# A nanobody against an aldehyde-activating protein

A proline in a surface loop marks this site on an aldehyde-activating protein from Alphaproteobacteria. Its nonpolar ring lies among mostly charged neighbors, and the starting nanobody gathered several side chains around it. All structures and binding outcomes described here came from computation, and none was measured.

Target sequence: MSEVTHRGSCNCGQVRFEIEGKLGKFGFCHCTTCRKASGTAFTANASVKRARVRFLTGEEAISRYESSPGVFRCFCSNCGSPIYKEKAEMPDTIRIRLGILDTPVGAKPLAHAFWGEKADWYDLKGDMPAYEDWAPVLKDEVEE

Starting nanobody: EVQLVESGGGLVQAGGSLRLSCVASGITISNDWMAWYRQPPGNERDWVATIYRSTLVYADSVKGRFTVSRDNAKNTLYLQMNSLEPEDTATYYCWDANKNIWGQGTLVTVSS

Folding the sequences together gives this model.
Amino acid sequence: MSEVTHRGSCNCGQVRFEIEGKLGKFGFCHCTTCRKASGTAFTANASVKRARVRFLTGEEAISRYESSPGVFRCFCSNCGSPIYKEKAEMPDTIRIRLGILDTPVGAKPLAHAFWGEKADWYDLKGDMPAYEDWAPVLKDEVEE
Amino acid sequence: EVQLVESGGGLVQAGGSLRLSCVASGITISNDWMAWYRQPPGNERDWVATIYRSTLVYADSVKGRFTVSRDNAKNTLYLQMNSLEPEDTATYYCWDANKNIWGQGTLVTVSS
């Protein structure tokens, strides 16, 4: 179904983008680095092909922090909103932060990764599989 | 007009070297994620190397043999290929990931 278009924006509105087609598989990452990057109990990111993402405005306002060799966390330089993560080893793929989408995600999370590092102040209920490391179902998979 | 144009491909014997160039027109590539891909005959396009600012990353199959670099004054991306093997035979493409622009490719043939 190629008729789906997702839209997203940073908090100040300077960065605006569209994503053609459905988002990839996603889950929740509880690792300490993800909690620090989001400022909350976990992150949720969808992997998409870079070619499906079109920045309408503000791409030049995106700053990048290299959190480990070849891994960049990208955010709005004006308001600090996290936008996506990218890896030099997978230049055709980015990981969009689901929290900045303005359109419904249209899919449900599949699993918890790094469950043993979860925040002590927020209890998630449900029966999603929980993994001590990367969840196999959440490997970087993109449509196309 | 906006384009990327690869050059420097050709026929080379195994163990030899080639330097590919990718000249950008109508855009400035100095701050972009730039990558080299290759498509072996009858196969899909494979990632080779990425350059962004001072970060250089290579596929395992080419580490130690290939070097990516950029000349901002000439708006040109380079791929230095050393110790070439027949398995390196492919059409090589440069790609501007930020703008989603591909070059048309340059053929490299490595004979045994």

Residues are numbered sequentially along each chain, without an antibody numbering scheme. The target's proline, Pro91, met the nanobody's Ala35, Tyr37, Trp47 and Trp95. The nanobody's CDR2 reached from the target's Ala88 to the strand residues Arg64, Glu66 and Phe72, while CDR3 touched the target's helical Arg50 and Ala51. Each candidate carried one or more nanobody mutations and was compared with the baseline, the best design up to that point.

## CDR2 at the target's strands and loop

The first candidate, Y52T in CDR2, was expected to reduce affinity sharply. The nanobody's Tyr52 had rested against the target's Arg64 and Phe72, partners that suit an aromatic ring. With threonine, no reliable binding pose emerged, perhaps because so short a side chain could not cover the same surface.

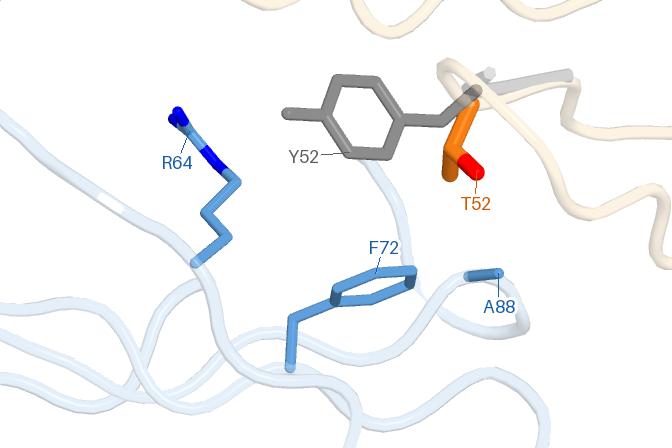
Y52T laid onto the earlier design's pose near the target's Arg64, Phe72 and Ala88, with the old side chain gray, the new one orange and target residues blue. The close-ups each come from a single predicted structure, whose polar contacts are dashed; the description keeps to bonds found in a majority of the models.

For T50Q, also in CDR2, the prediction was reduced affinity. The nanobody's Thr50 had packed against the target's Ala88 and hydrogen-bonded to its backbone. Glutamine can form hydrogen bonds too, but its polar group sits farther out, and the complex became uncertain. A bond to backbone probably leaves little freedom in reach.

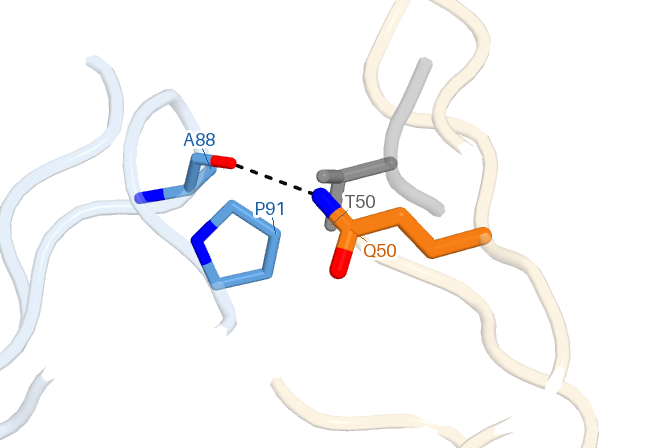
T50Q beside the target's Ala88 and Pro91.

T55W, further along CDR2, was expected to lower affinity. The nanobody's Thr55 had hydrogen-bonded to the target's Glu66 and touched Phe72. Tryptophan removed the hydroxyl and added considerable bulk, and the model could not place this candidate with confidence.

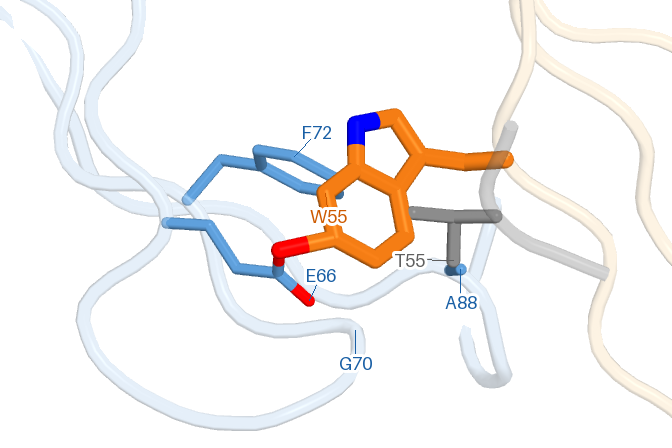
T55W with the target's Glu66, Gly70, Phe72 and Ala88.

## Around Pro91 and Arg64

Combining A35L in CDR1 with N98D in CDR3 brought a large expected drop in affinity. The nanobody's Ala35 had sat against the target's Pro91, whereas its Asn98 only grazed the target's Arg50, Glu59 and Arg64. No dependable pose remained. Leucine may have crowded the proline, but the effects of added bulk and added charge could not be separated.

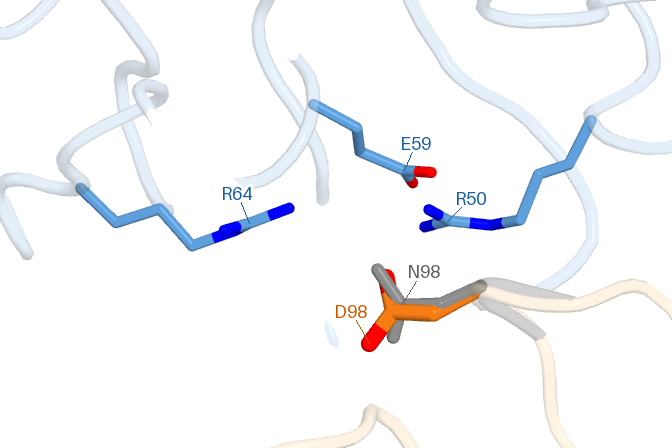
N98D laid onto the earlier design's pose near the target's Arg50, Glu59 and Arg64.

## CDR2 from Phe72 to Glu89

The pair Y52N and T55I was also expected to reduce affinity greatly. It took away the nanobody's ring against the target's Arg64 and Phe72, along with its hydroxyl at the target's Glu66. Both changes disturbed the same patch, and either could have accounted for the unresolved pose.

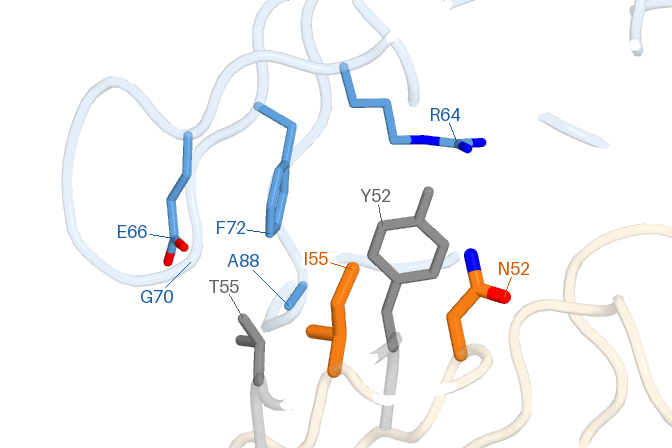
Y52N and T55I near the target's Arg64, Glu66, Gly70, Phe72 and Ala88.

V57A in CDR2 was expected to enhance affinity, and it became the new baseline. The nanobody's Val57 had touched the target's Ala88 and Glu89, while alanine kept only Ala88. A lost contact does not explain a gain, though a smaller side chain may have let the nanobody settle more comfortably against the loop. Subsequent candidates all carried Ala57.

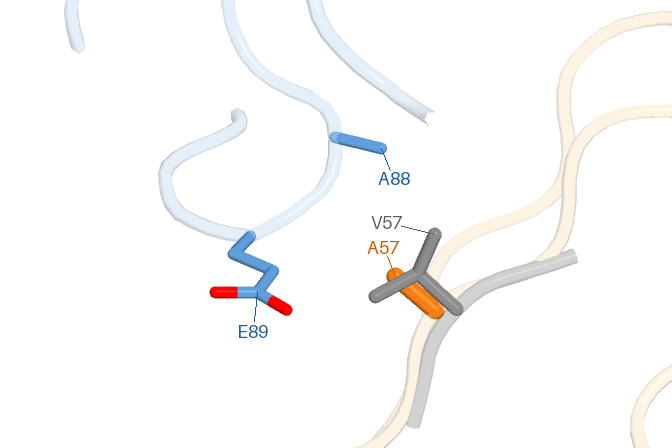
V57A next to the target's Ala88 and Glu89.

On this baseline, Y52I led to a steep fall in expected affinity. Isoleucine kept a hydrophobic side chain where the nanobody's tyrosine had met the target's Arg64 and Phe72, yet no convincing complex was found. In these surroundings, hydrophobicity alone apparently could not stand in for the ring.

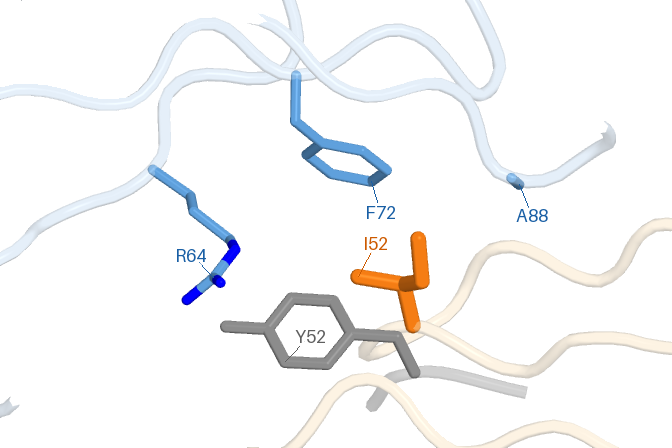
Y52I with the target's Arg64, Phe72 and Ala88.

## CDR3 at Arg50, Pro91 and Asp92

Together, the CDR3 mutations W95F and A97V were expected to cut affinity substantially. The nanobody's Trp95 had lain against the target's Pro91 and Asp92, and its Ala97 against the target's Arg50. Phenylalanine offers a proline less ring surface, and valine needs more room than alanine. The pose was left in doubt, and neither mutation could be singled out.

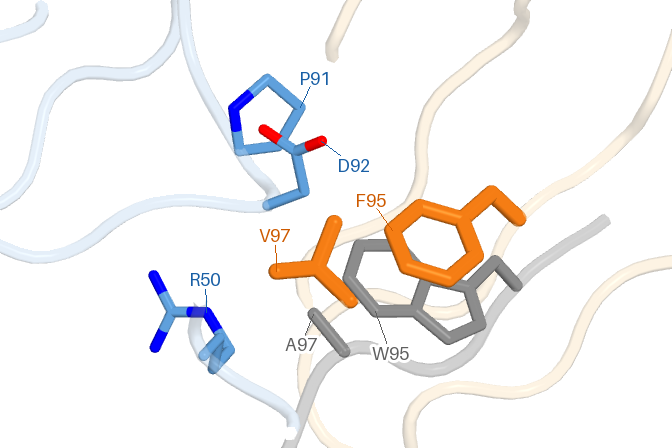
W95F and A97V near the target's Arg50, Pro91 and Asp92.

## CDR2 against Phe72 and Ala88

Reduced affinity was the expectation for T55L. In the Ala57 baseline, the nanobody's Thr55 touched the target's Phe72 without the earlier bond to Glu66, and leucine preserved that packing. The differences appeared elsewhere. The nanobody's Trp33 lost its hydrogen bond to the target's Glu86 and its contact with Lys87, and the nanobody's Tyr52 came away from Phe72. New contacts, from the nanobody's Trp33 to the target's Arg50 and from its Ala97 to the target's Pro91, evidently did not compensate. The larger side chain seemed to have shifted the whole fit.

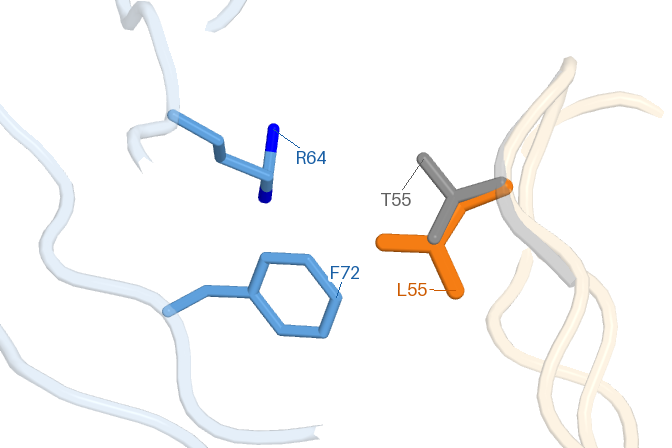
T55L near the target's Arg64 and Phe72, with the old binder laid onto the new pose.

Y52R was expected to reduce affinity severely. It put a positive charge where the nanobody's tyrosine had packed against the target's Phe72 and the likewise positive Arg64. Repulsion was a plausible contributor to the lack of a trustworthy pose, although uncharged replacements had fared badly too.

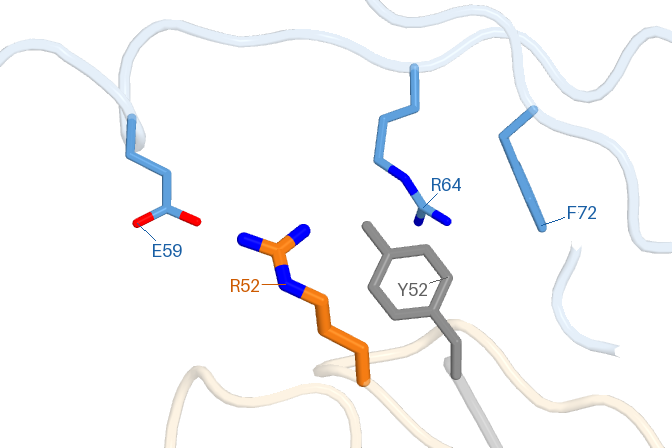
Y52R with the target's Glu59, Arg64 and Phe72.

With T50I, expected affinity again fell a long way. Isoleucine branches as threonine does, but it is larger and has no hydroxyl to offer the backbone of the target's Ala88. The model settled on no clear arrangement, suggesting that a similar shape was not enough.

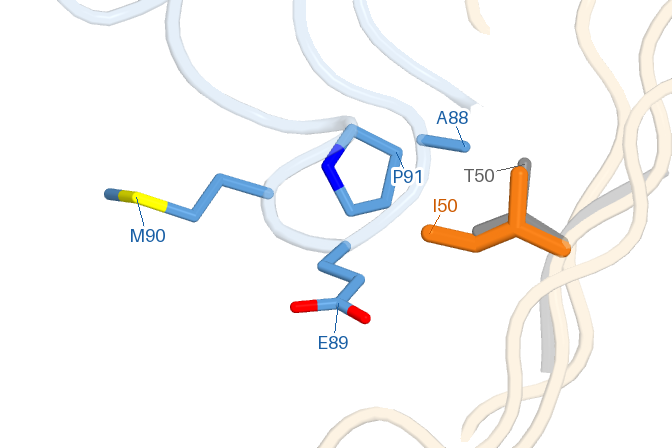
T50I laid onto the earlier design's pose beside the target's Ala88, Glu89, Met90 and Pro91.

A major reduction in affinity was expected for T50R as well. Arginine has hydrogen-bond donors to spare, but they lie at the end of a long chain, whereas the nanobody's threonine had bonded to the target's Ala88 at close range. No credible pose was obtained, despite the target's acidic Glu89 nearby.

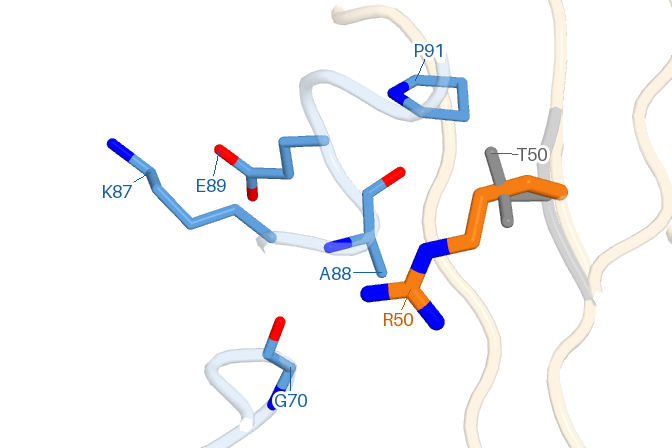
T50R laid onto the earlier design's pose among the target's Gly70, Lys87, Ala88, Glu89 and Pro91.

## The helical edge of the site

Y52D in CDR2, paired with N100R in CDR3, was expected to weaken affinity greatly. The nanobody's Tyr52 had covered the target's Arg64 and Phe72, and its Asn100 had touched the target's Ala51. Aspartate might have paired with Arg64 but gave up the packing, while the new arginine brought positive charge toward the target's Arg50. The complex was poorly defined, and the cost could not be divided between the mutations.

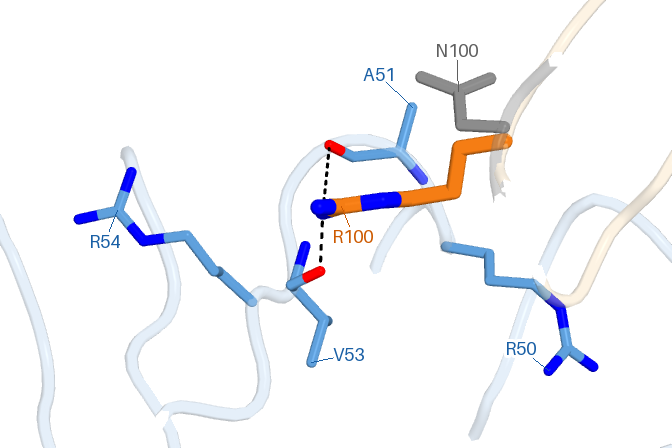
N100R near the target's Arg50, Ala51, Val53 and Arg54.

The CDR3 mutation A97S came with a large expected loss of affinity. The nanobody's Ala97 had packed against the target's Arg50, and adding just a hydroxyl left the pose unreliable. Burying a polar group without a partner can be costly, but the contacts did not explain an effect this large.

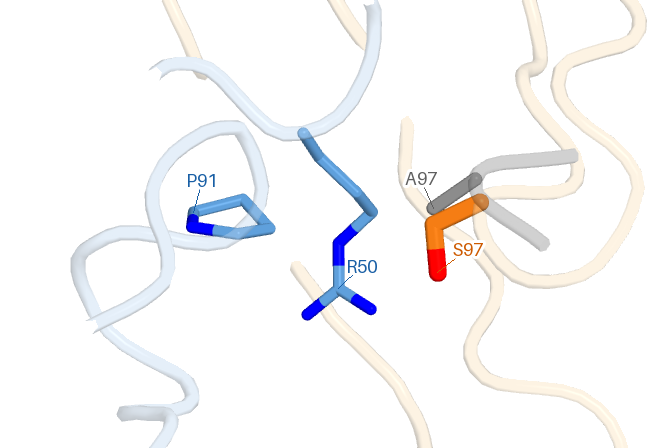
A97S with the target's Arg50 and Pro91.

## The backbone of Ala88

T50Y was expected to reduce affinity drastically. Tyrosine retained a hydroxyl but held it at the far end of a rigid ring, probably out of position for the backbone of the target's Ala88. Like the other enlargements of the nanobody's Thr50, it yielded no secure pose.

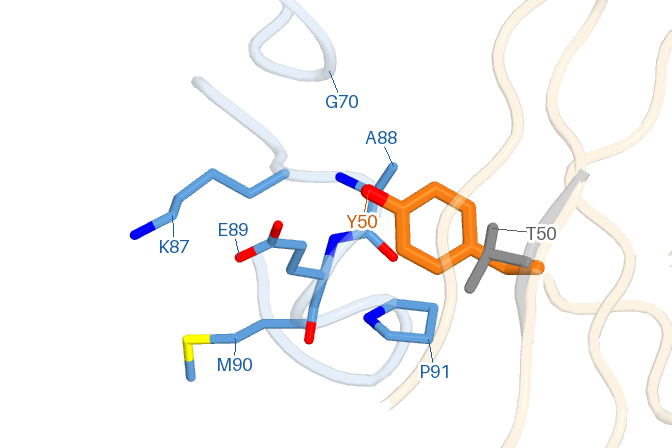
T50Y laid onto the earlier design's pose near the target's Lys87, Ala88, Glu89, Met90 and Pro91.

The candidate with T50A and T55Q likewise had much lower expected affinity. Alanine removed the nanobody's hydroxyl at the target's Ala88 without adding bulk, while glutamine lengthened the side chain facing the target's Phe72. The uncertain complex was consistent with a need for that hydroxyl, but the second mutation prevented a clean test.

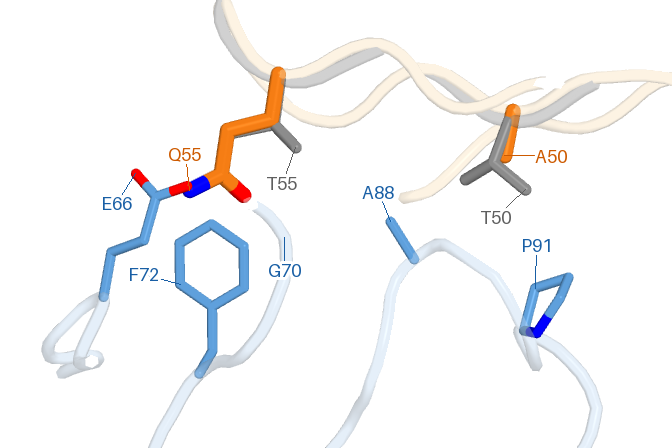
T50A and T55Q laid onto the earlier design's pose with the target's Glu66, Gly70, Phe72, Ala88 and Pro91.

## Around Glu86

W33M in CDR1 was expected to enhance affinity and joined Ala57 in the baseline. The nanobody's Trp33 had packed against the target's Phe72, Glu86, Lys87 and Ala88, with a hydrogen bond to Glu86. Methionine gave up that bond, still touched Glu86 and reached the target's Pro91. Its flexible, nonpolar chain may have fitted beside the proline better than a rigid ring did, though the contacts alone did not account for the gain.

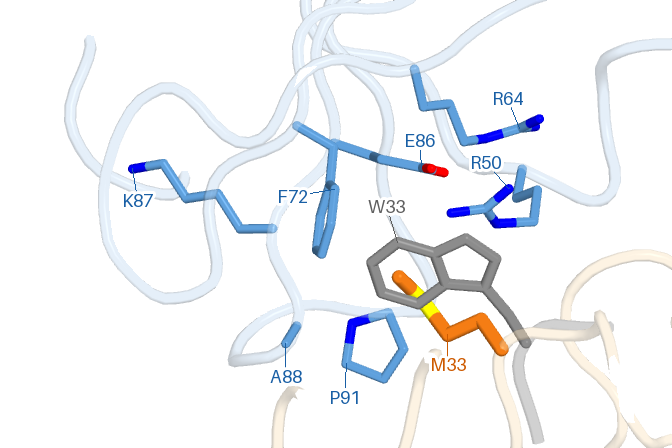
W33M among the target's Arg64, Phe72, Glu86, Lys87, Ala88 and Pro91.

Adding Y52I and N98D to this baseline was expected to enhance affinity further, and both were kept. The nanobody's Tyr52 had by now been hydrogen-bonded to the target's Arg64. Isoleucine lost that bond but still packed against Arg64 and Phe72. The nanobody's Asn98 had merely brushed the target's Glu59 and Arg64, whereas aspartate formed a salt bridge with Arg64, albeit close to the like charge of the target's Glu86. The nanobody's Arg53 also came to rest against Arg64.

Both mutations had appeared in poorly rated candidates, Y52I alone and N98D with A35L. The salt bridge may have offset the loss of tyrosine, or the nanobody's Met33 may have changed what fitted nearby. No candidate distinguished these explanations.

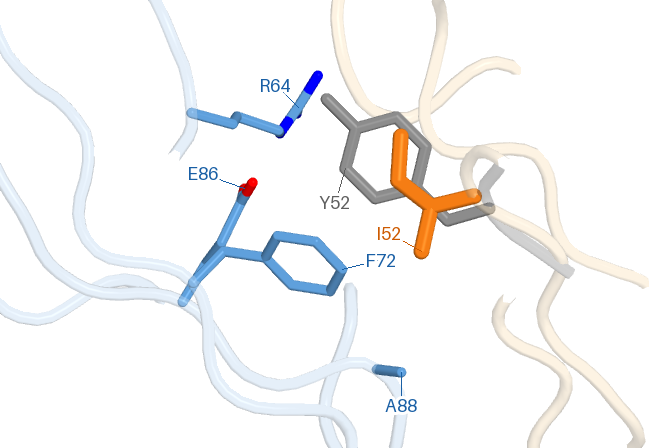
Y52I near the target's Arg64, Phe72, Glu86 and Ala88.

## The assembled interface

The best design overall carried W33M, Y52I, V57A and N98D. Its modelled interface was confident, and it was expected to enhance affinity greatly relative to the start. In this complex, the nanobody's Arg53 hydrogen-bonded to the backbone of the target's Arg64, its Thr55 bonded to the target's Glu66, and its Ala57 touched both Ala88 and Glu89 of the target.

Final nanobody: EVQLVESGGGLVQAGGSLRLSCVASGITISNDMMAWYRQPPGNERDWVATIIRSTLAYADSVKGRFTVSRDNAKNTLYLQMNSLEPEDTATYYCWDADKNIWGQGTLVTVSS

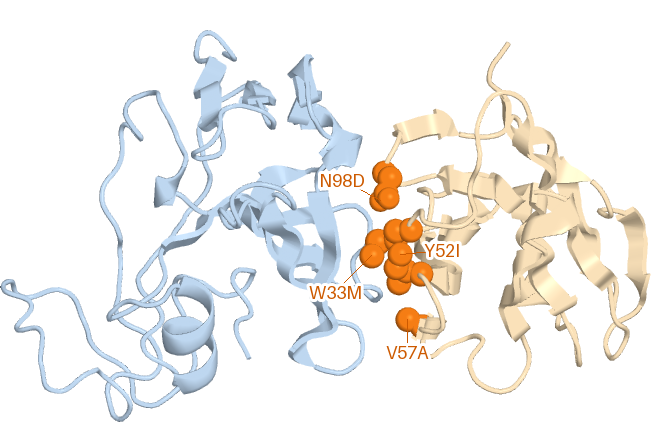
The whole final complex, with the target pale blue, the nanobody pale orange and side chains that differ from the start as orange spheres.

## What the predictions favored at this target

Around the target's Pro91, the predictions favored a largely nonpolar cradle made of the nanobody's Met33, Ala35, Tyr37, Trp47 and Trp95. Along the same loop, they favored compact nanobody residues: threonine at position 50, bonded to the backbone of the target's Ala88, and alanine at 57. Small side chains were also preferred at nanobody position 55, with threonine facing the target's Glu66 and Phe72, and at 97, with alanine against the target's Arg50.

The target's Arg64 and Phe72 were best served by packing from nanobody position 52. Tyrosine supplied it in most settings, while isoleucine succeeded only alongside the nanobody's Met33 and Asp98, the latter providing an acidic partner for Arg64.

The predictions argued against enlarging nanobody positions 50 or 55, placing short polar or charged residues at 52, and adding a hydroxyl at 97. A35L, W95F, A97V and N100R appeared only in unfavorable pairs, so their individual effects remained unknown. Overall, the models favored a close fit over sheer bulk, and the value of a mutation could depend on the others present.